# Designing a minibinder against NifU

The target is the nitrogen fixation protein NifU from Carnobacteriaceae, or possibly one domain of it.

Target sequence: MGLSKLDQLYRQVILDHSQHPHHYGKLDESTRTIELNNPTCGDVIQLHFLIEDDRITDIRFSGHGCTISKASASMMTDLMVGKTLEEALQLEKQFSLLVQGEEVQDVEELGDAVLLSGVAKFPARIKCATLSWKALEKALAE

The site is largely helical, joining a helix near the target's N-terminus to a stretch much later in the chain. The binder is a helical miniprotein of 90 residues.

Starting design: SEEERYRRRIRRMIRILEEIVRYLKRERKKYPDRVKVVFLIALAKYLLRMLRRELRKIEEGADFEELRARIDEYLDQAVAIADAFIELRR

A model of the two together, with the target as the first chain:
């Protein structure tokens, strides 16, 4: 028995985000920037934020990474546009719980990122999935 | 023609997936496994984009035989979503 049709489909969505990432690039004038790396897998991510009145009005990412880290960043940036800093930090917390296999209260607010819930079965992939989200947490926790 | 039959199948499946997404968005709090509900919504929305894209390619004159295998795969995946939806409602 091969992979289920649904297993194949969610992996295709992840691949599509990795190959055609949303919000990819840099901002010429950004309010905050951050770079974070994962020495375990060698992934590097850069985030650029435009923050106005405690709200993320634009966010971009760049860097080098595996399929999971790029897909996660693509999904994360889609989610975070328009969020207040407090909302963004709450979503980061909920995503971290999701990928660790823990209970998530407002899972519907995670959008496409919910498709990464399966990484909980592969602990080595959790760090790849969370890299962009932790970079966001660090940038916003000033 | 076979191409016309495929266009009808694609359109029908698009309507089914749209109804599933509308239903799950409206009724999601009825279901204890909310991660599974949101997971199905995300998958259904992805397939809607893919099926709409393939339908556009056919209407724009793309070689139907080059698209057939991919369309068959998407239609099979859409059936799997419909099956998962039926099972969820039990």
């Amino acid at each position: 028995m091969g992979l289920s049709k649904l297993d194949q489909l969610y992996r295709q969505v992840i691949l599509d985000h990795s190959q055609h990432p949303h919000h990819y690039g840099k901002l010429d004038e950004s309010t905050r920037t951050i770079e974070l790396n994962n020495p375990t897998c060698g992934d590097v991510i850069q985030l650029h934020f435009l923050i106005e009145d405690d709200r993320i009005t634009d966010i971009r990412f760049s860097g080098h990474g595996c399929t999971i880290s790029k897909a996660s960043a693509s999904m994360m940036t889609d989610l975070m546009v328009g969020k207040t800093l407090e909302e963004a930090l709450q979503l980061e917390k909920q995503f971290s719980l999701l990928v660790q296999g823990e209970e998530v209260q407002d899972v519907e607010e995670l959008g496409d990122a919910v498709l990464l819930s399966g990484v909980a079965k592969f602990p080595a992939r959790i760090k790849c999935a969370t890299l962009s989200w932790k970079a966001l947490e660090k940038a916003l926790a000033e | 023609s076979e191409e016309e039959r495929y266009r009808r199948r694609i359109r029908r499946m698009i309507r089914i997936l749209e109804e599933i997404v509308r239903y799950l968005k409206r009724e999601r709090k009825k279901y204890p496994d909310r991660v599974k509900v949101v997971f199905l919504i995300a998958l259904a929305k992805y397939l809607l984009r893919m099926l709409r894209r393939e339908l556009r390619k056919i209407e724009e004159g793309a070689d139907f035989e080059e698209l057939r295998a991919r369309i068959d795969e998407y239609l099979d995946q859409a059936v799997a979503i419909a099956d998962a939806f039926i099972e969820l409602r039990r």

Binder helix 2 lies across both parts of the site, reaching target Leu9 and Tyr10 on one side and Leu115 on the other. Helix 3 runs beside the target's N-terminal helix, while helix 1 touches target Glu108.

Nothing here is measured in a lab: the structures are predictions, and each effect is judged by how the predicting model scores the interface. Every round is compared with the current lead, the best design up to that point.

## Positions across the three binder helices

Round 1 makes the substitution Arg89Ile at the end of binder helix 3, and predicted binding is essentially unchanged. Neither side chain has a lasting contact with the target, so removing the charge probably matters little. Binder Arg34 gains a hydrogen bond to the backbone of target Gln105, without evident benefit. The starting design remains the current lead.

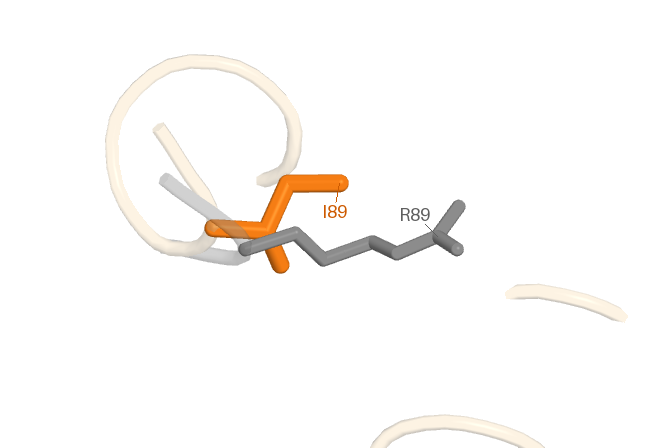
Arg89Ile, with the old side chain in gray and the new in orange; target residues are blue in these close-ups, but none is near enough to appear here. Throughout, dashed lines are the polar contacts of just the one model drawn; the text goes by what most predictions agree on, which may be fewer bonds.

Round 2 tries Tyr46His in binder helix 2, which is predicted to weaken binding. Tyrosine rests against target Leu9, Val13 and Asp16, whereas histidine reaches only Val13. The smaller, more polar ring seems to cover this helical surface less well. A new salt bridge between binder Arg34 and target Glu108 does not make up the difference, and Tyr46 stays.

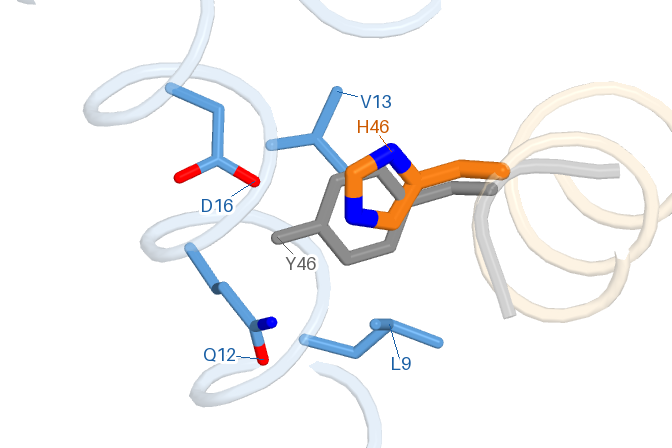
Tyr46His beside target Leu9, Gln12, Val13 and Asp16.

In round 3, Ile81Phe in binder helix 3 is about level by the score. Isoleucine sits against target Leu9, while phenylalanine only grazes Leu6. Binder Ala84 picks up Leu6 and Ala80 loses target Lys5, so the larger side chain appears to redistribute the packing without improving it. Ile81 is retained.

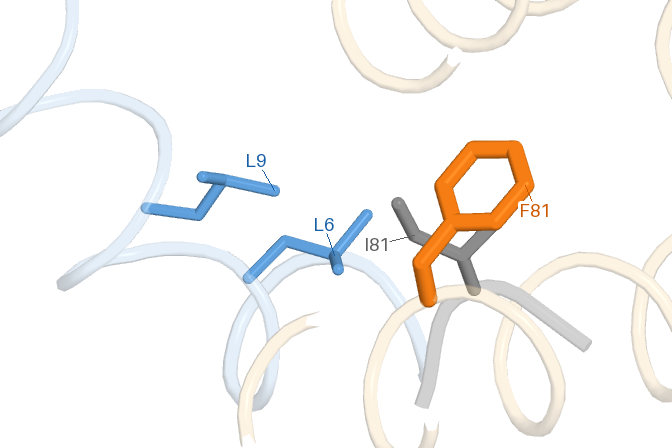
Ile81Phe near target Leu6 and Leu9.

Round 4 brings Arg28Lys to binder helix 1, and predicted affinity holds steady. Both residues are long and positively charged, and both lie against target Glu108. The exchange preserves the chemistry and the contact, and the lead keeps arginine.

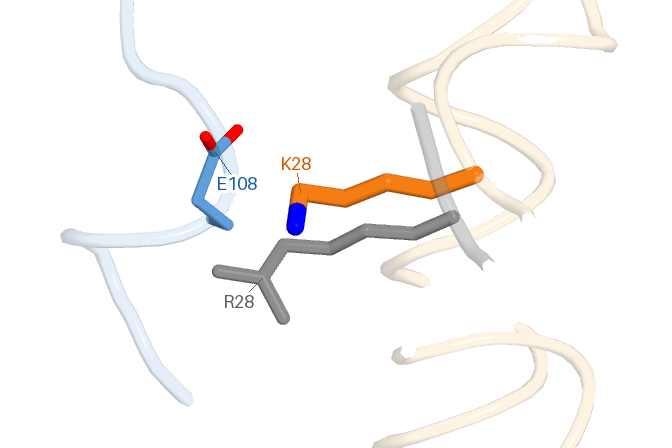
Arg28Lys next to target Glu108.

With Val35Ile in binder helix 2, round 5 performs much like the current lead in silico. Valine touches target Leu98, and isoleucine, one carbon larger, reaches Val107 as well. There seems to be room for a little more hydrocarbon but no clear reward for it, so Val35 stays.

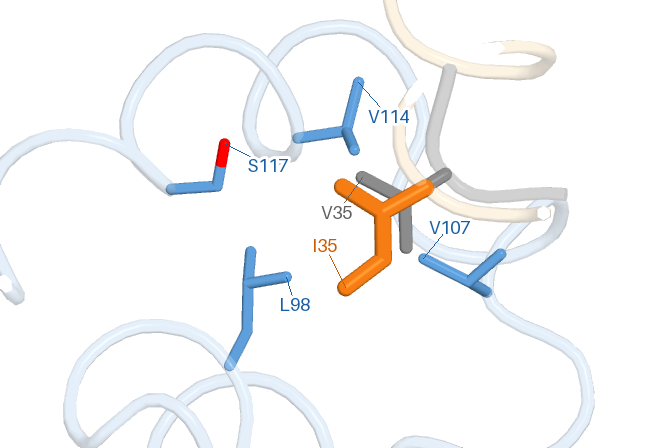
Val35Ile among target Leu98, Val107, Val114 and Ser117.

## Facing the target's N-terminal helix

Round 6 introduces Gln77Phe in binder helix 3, and predicted affinity increases greatly. Glutamine touches only target Leu9, while phenylalanine lies against both Gln8 and Leu9. A broad nonpolar ring plausibly shields the leucine from water better than an amide can, and it can also rest on the carbon portion of a polar side chain such as Gln8. Although binder Leu47 loses its contact with Leu9, this design becomes the current lead.

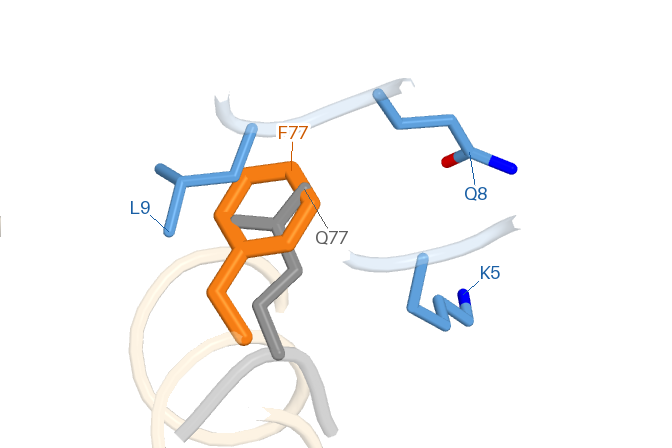
Gln77Phe beside target Lys5, Gln8 and Leu9.

Round 7 tests Tyr46Phe in binder helix 2, with no appreciable change in predicted binding. In the current lead, the tyrosine hydrogen-bonds to target Asp16. Phenylalanine gives up that bond but still covers Leu9, Val13 and Asp16. Target Gln12 also gains a hydrogen bond from binder Glu73 and a contact with Phe77. Taken with the histidine result, this suggests that the six-membered ring matters more than its hydroxyl. Tyr46 remains in the lead.

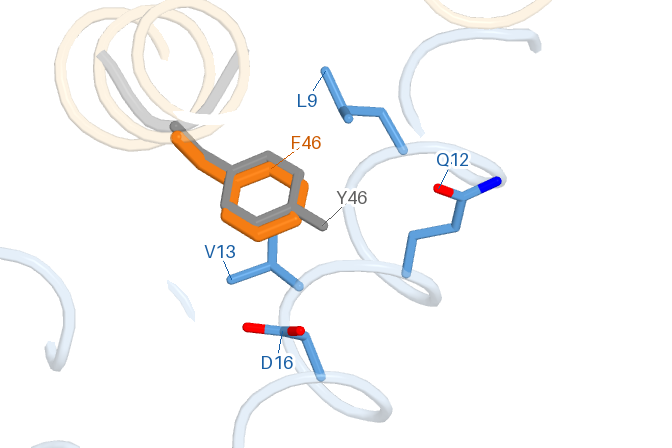
Tyr46Phe against target Leu9, Gln12, Val13 and Asp16.

The round 8 substitution, Phe77Val in binder helix 3, underperforms badly in silico. Valine keeps target Leu9 but no longer reaches Gln8, and binder Ile81 loses Leu9 too. Since valine is also nonpolar, hydrophobicity alone appears insufficient: the position probably needs the reach and flat surface of the ring. Phe77 is kept.

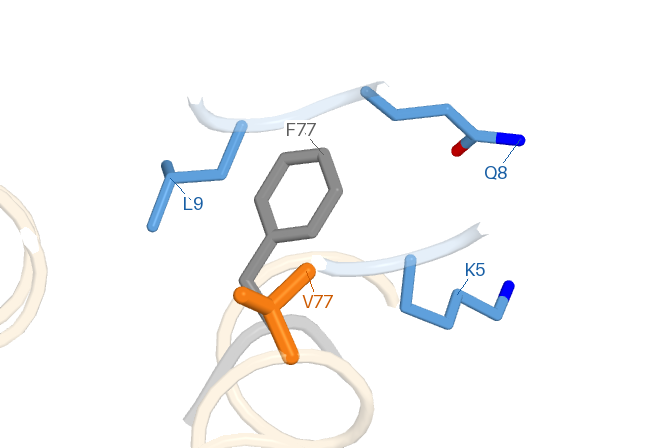
Phe77Val near target Lys5, Gln8 and Leu9.

## Helix 2 and the region around target Leu115

Round 9 makes Phe39Tyr in binder helix 2, and the result is superior by the score. Both rings lie against target Tyr10 and Leu115, where the two parts of the site meet. No new hydrogen bond appears for the added hydroxyl, so the contacts do not explain the gain. Tyr39 passes into the new lead.

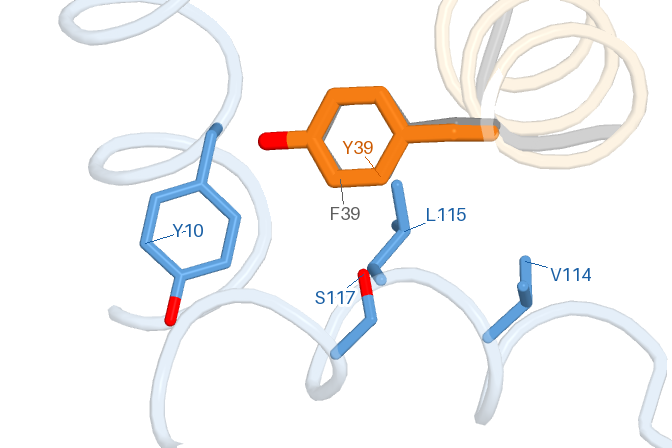
Phe39Tyr among target Tyr10, Val114, Leu115 and Ser117.

Round 10 places Leu43Asn one turn further along that helix, and predicted binding is far weaker. Leucine nestles among target Leu6, Leu9, Tyr10 and Leu115, linking both parts of the site. With asparagine, the model cannot place the binder reliably, so there are no new contacts to interpret. The likely cause is that an amide is costly to bury among nonpolar groups that offer it few hydrogen bonds. Leu43 stays.

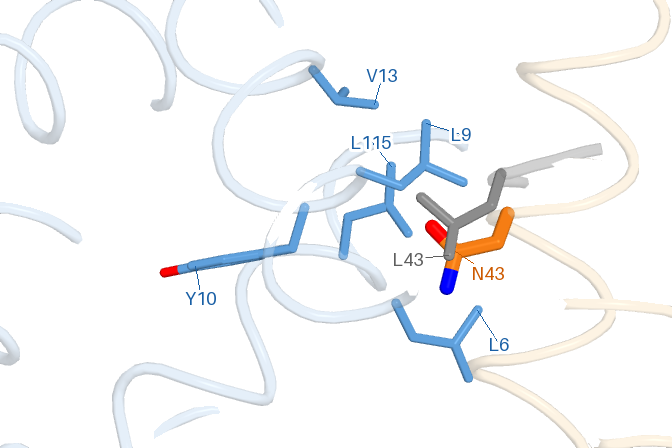
Leu43Asn, shown with target Leu6, Leu9, Tyr10, Val13 and Leu115.

Round 11 combines Arg28Leu in binder helix 1 with Ala42Glu and Tyr46Phe in helix 2, and the set is predicted to strengthen binding. Leu28 still touches target Glu108 but cannot form the salt bridge that arginine makes in the current lead. Ala42 reaches only target Leu115, whereas the longer glutamate extends over Gly111, Asp112 and Val114 as well. Phe46 loses the hydrogen bond to target Asp16 and adds Gln12 to its contacts, while binder Glu73 and Phe77 engage Gln12 as in round 7.

The wider coverage at position 42 is a plausible contributor, even with an acidic neighbor, and Tyr46Phe alone made little difference earlier. Still, no single substitution can be credited. All three are carried forward.

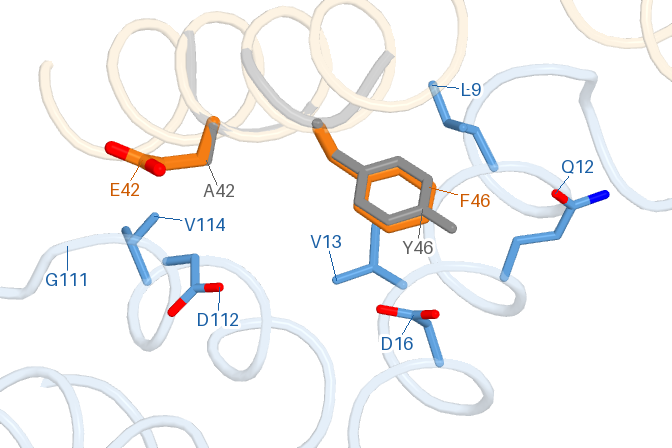
Tyr46Phe and Ala42Glu with target Leu9, Gln12, Val13, Asp16, Gly111, Asp112 and Val114.

## Outer positions and the flank of helix 2

In round 12, Ala84Glu in binder helix 3 leaves predicted affinity about where it was. Alanine just brushes target Leu6, and glutamate makes fuller contact. Any benefit from the longer chain may be offset by placing a charge beside a leucine. The lead keeps Ala84.

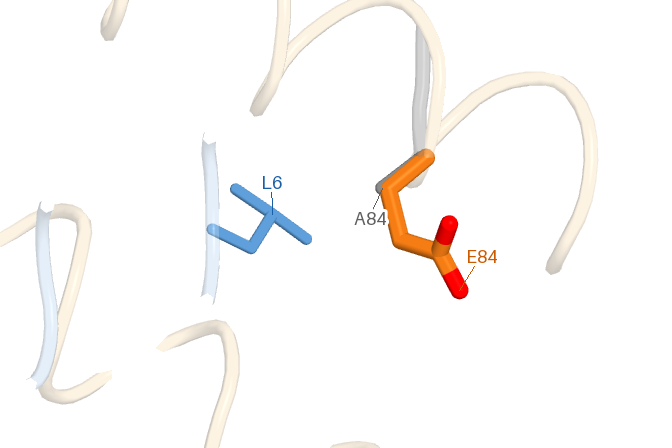
Ala84Glu next to target Leu6.

Round 13 reverses a charge with Arg12Glu in binder helix 1, and the score hardly moves. Neither residue contacts the target consistently, which probably explains why so sharp a chemical change has so little effect. The substitution is not kept.

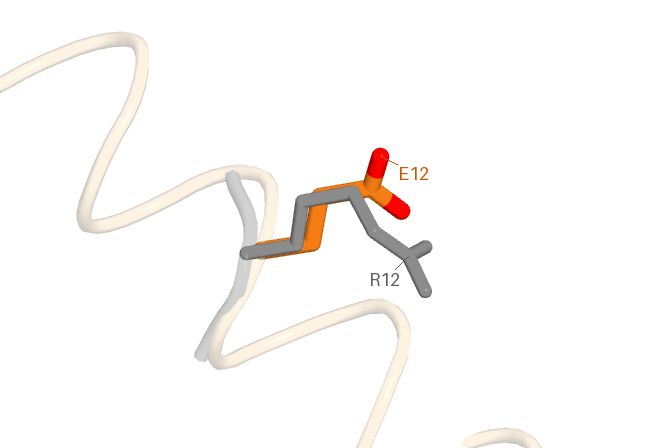
Arg12Glu, with no target residue close enough to be shown.

Round 14 puts Val35Trp into binder helix 2, and predicted affinity decreases. Valine now touches target Leu98 and Val107. Tryptophan keeps Val107 and both contacts and hydrogen-bonds to Ser117, but it loses Leu98. Because isoleucine retained Leu98 and was tolerated, this spot seems better suited to a compact aliphatic group than to a bulky double ring. Val35 stays.

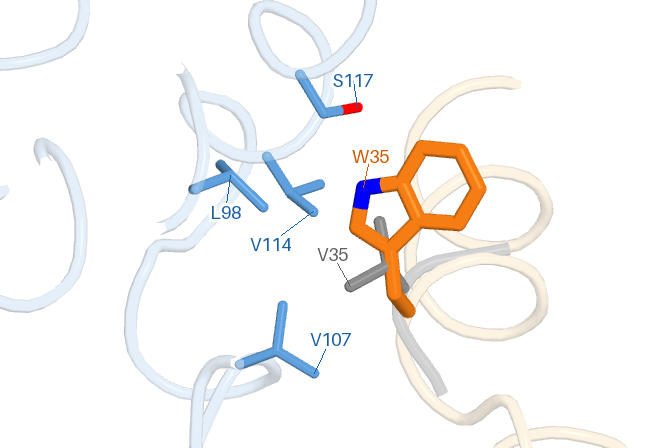
Val35Trp among target Leu98, Val107, Val114 and Ser117.

For round 15, Glu42His in binder helix 2 gives comparable predicted binding. Histidine covers the same target residues, Gly111, Asp112, Val114 and Leu115, and adds a hydrogen bond to Asp112. That it merely matches glutamate suggests that a negative charge is not required here and that the extra bond adds little. Glu42 remains.

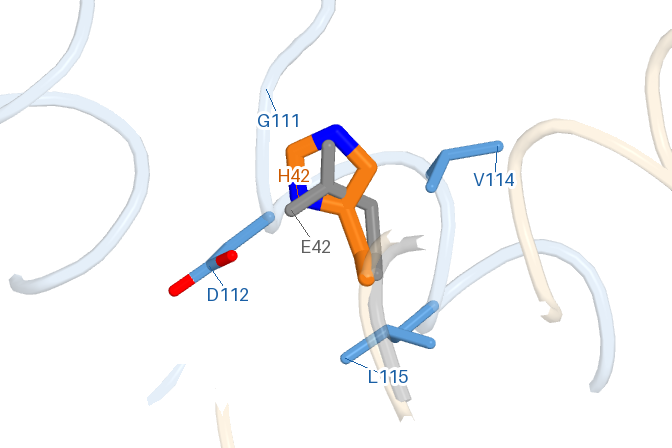
Glu42His against target Gly111, Asp112, Val114 and Leu115.

## The patch around target Leu9

Round 16 joins Leu28Met, Leu43Ile and Phe77Asp, one in each binder helix, and the combination is far inferior by the score. Met28 preserves the contact with target Glu108. Ile43, which branches closer to the backbone than leucine, keeps target Leu9 and Leu115 but loses Leu6 and Tyr10. Phe77 by now spans target Lys5, Gln8, Leu9 and Gln12. Aspartate still touches Leu9 but otherwise trades that packing for a salt bridge to Lys5 and a hydrogen bond to Gln12.

Elsewhere, binder Phe46 loses Leu9, and Glu42 loses target Val114 and sits close to the like-charged Asp112. The new polar bonds apparently cannot repay the lost packing, although the blame cannot be divided among the substitutions. None is kept.

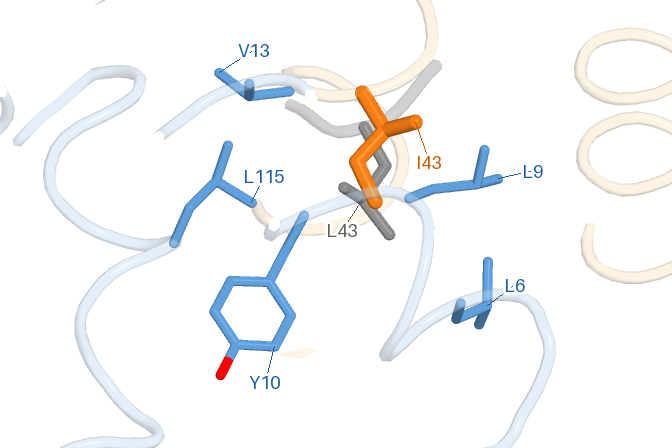
Leu43Ile, one of this round's substitutions, with target Leu6, Leu9, Tyr10, Val13 and Leu115.

Round 17 restores the starting residue in binder helix 3 with Phe77Gln, and predicted binding is weaker. Glutamine holds on to target Leu9 but lets go of Lys5, Gln8 and Gln12. This reversal supports the inference that the ring's broad coverage is valuable, even after other positions have changed. Phe77 stays.

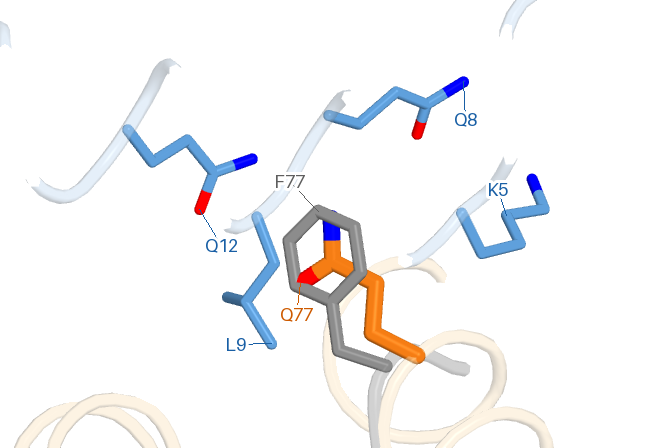
Phe77Gln beside target Lys5, Gln8, Leu9 and Gln12.

## What this target wants from a binder

The best design overall comes from round 11 and carries Arg28Leu, Phe39Tyr, Ala42Glu, Tyr46Phe and Gln77Phe. Its interface is modelled with confidence, and its predicted binding is far stronger than that of the starting design.

Final design: SEEERYRRRIRRMIRILEEIVRYLKRELKKYPDRVKVVYLIELAKFLLRMLRRELRKIEEGADFEELRARIDEYLDFAVAIADAFIELRR

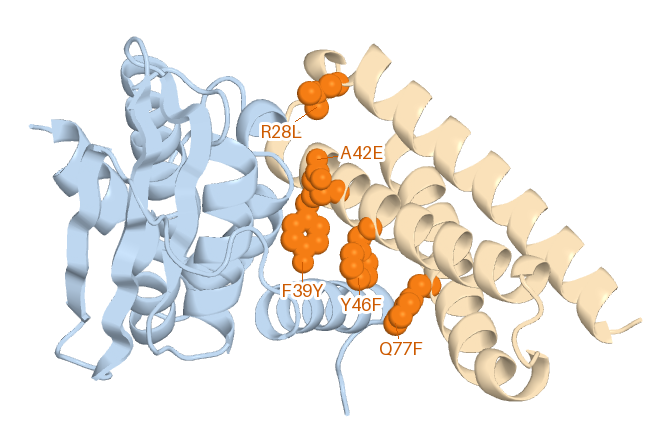
The whole final complex, with the target in pale blue, the binder in pale orange and the side chains that differ from the start as orange spheres.

The predictions favor close nonpolar packing around target Leu9 and Leu115, with binder positions 43, 46 and 77 giving the clearest signals. Position 43 is best served by leucine, which bridges the two parts of the site. Position 77 favors phenylalanine spread along the target's N-terminal helix, and position 46 accepts either phenylalanine or tyrosine over target Val13 and Asp16.

Around that core, the predictions prefer tyrosine to phenylalanine at binder position 39, and valine or isoleucine at 35. Glutamate and histidine serve equally at 42, each reaching from target Gly111 to Leu115. Position 28 does not appear to need a positive charge, and the substitutions tried at 12, 81, 84 and 89 make little difference.

The predictions argue against a polar residue at binder position 43, a small or polar one at 77, histidine at 46 and tryptophan at 35. On this surface, they do not favor giving up well-fitted packing to gain a hydrogen bond or salt bridge.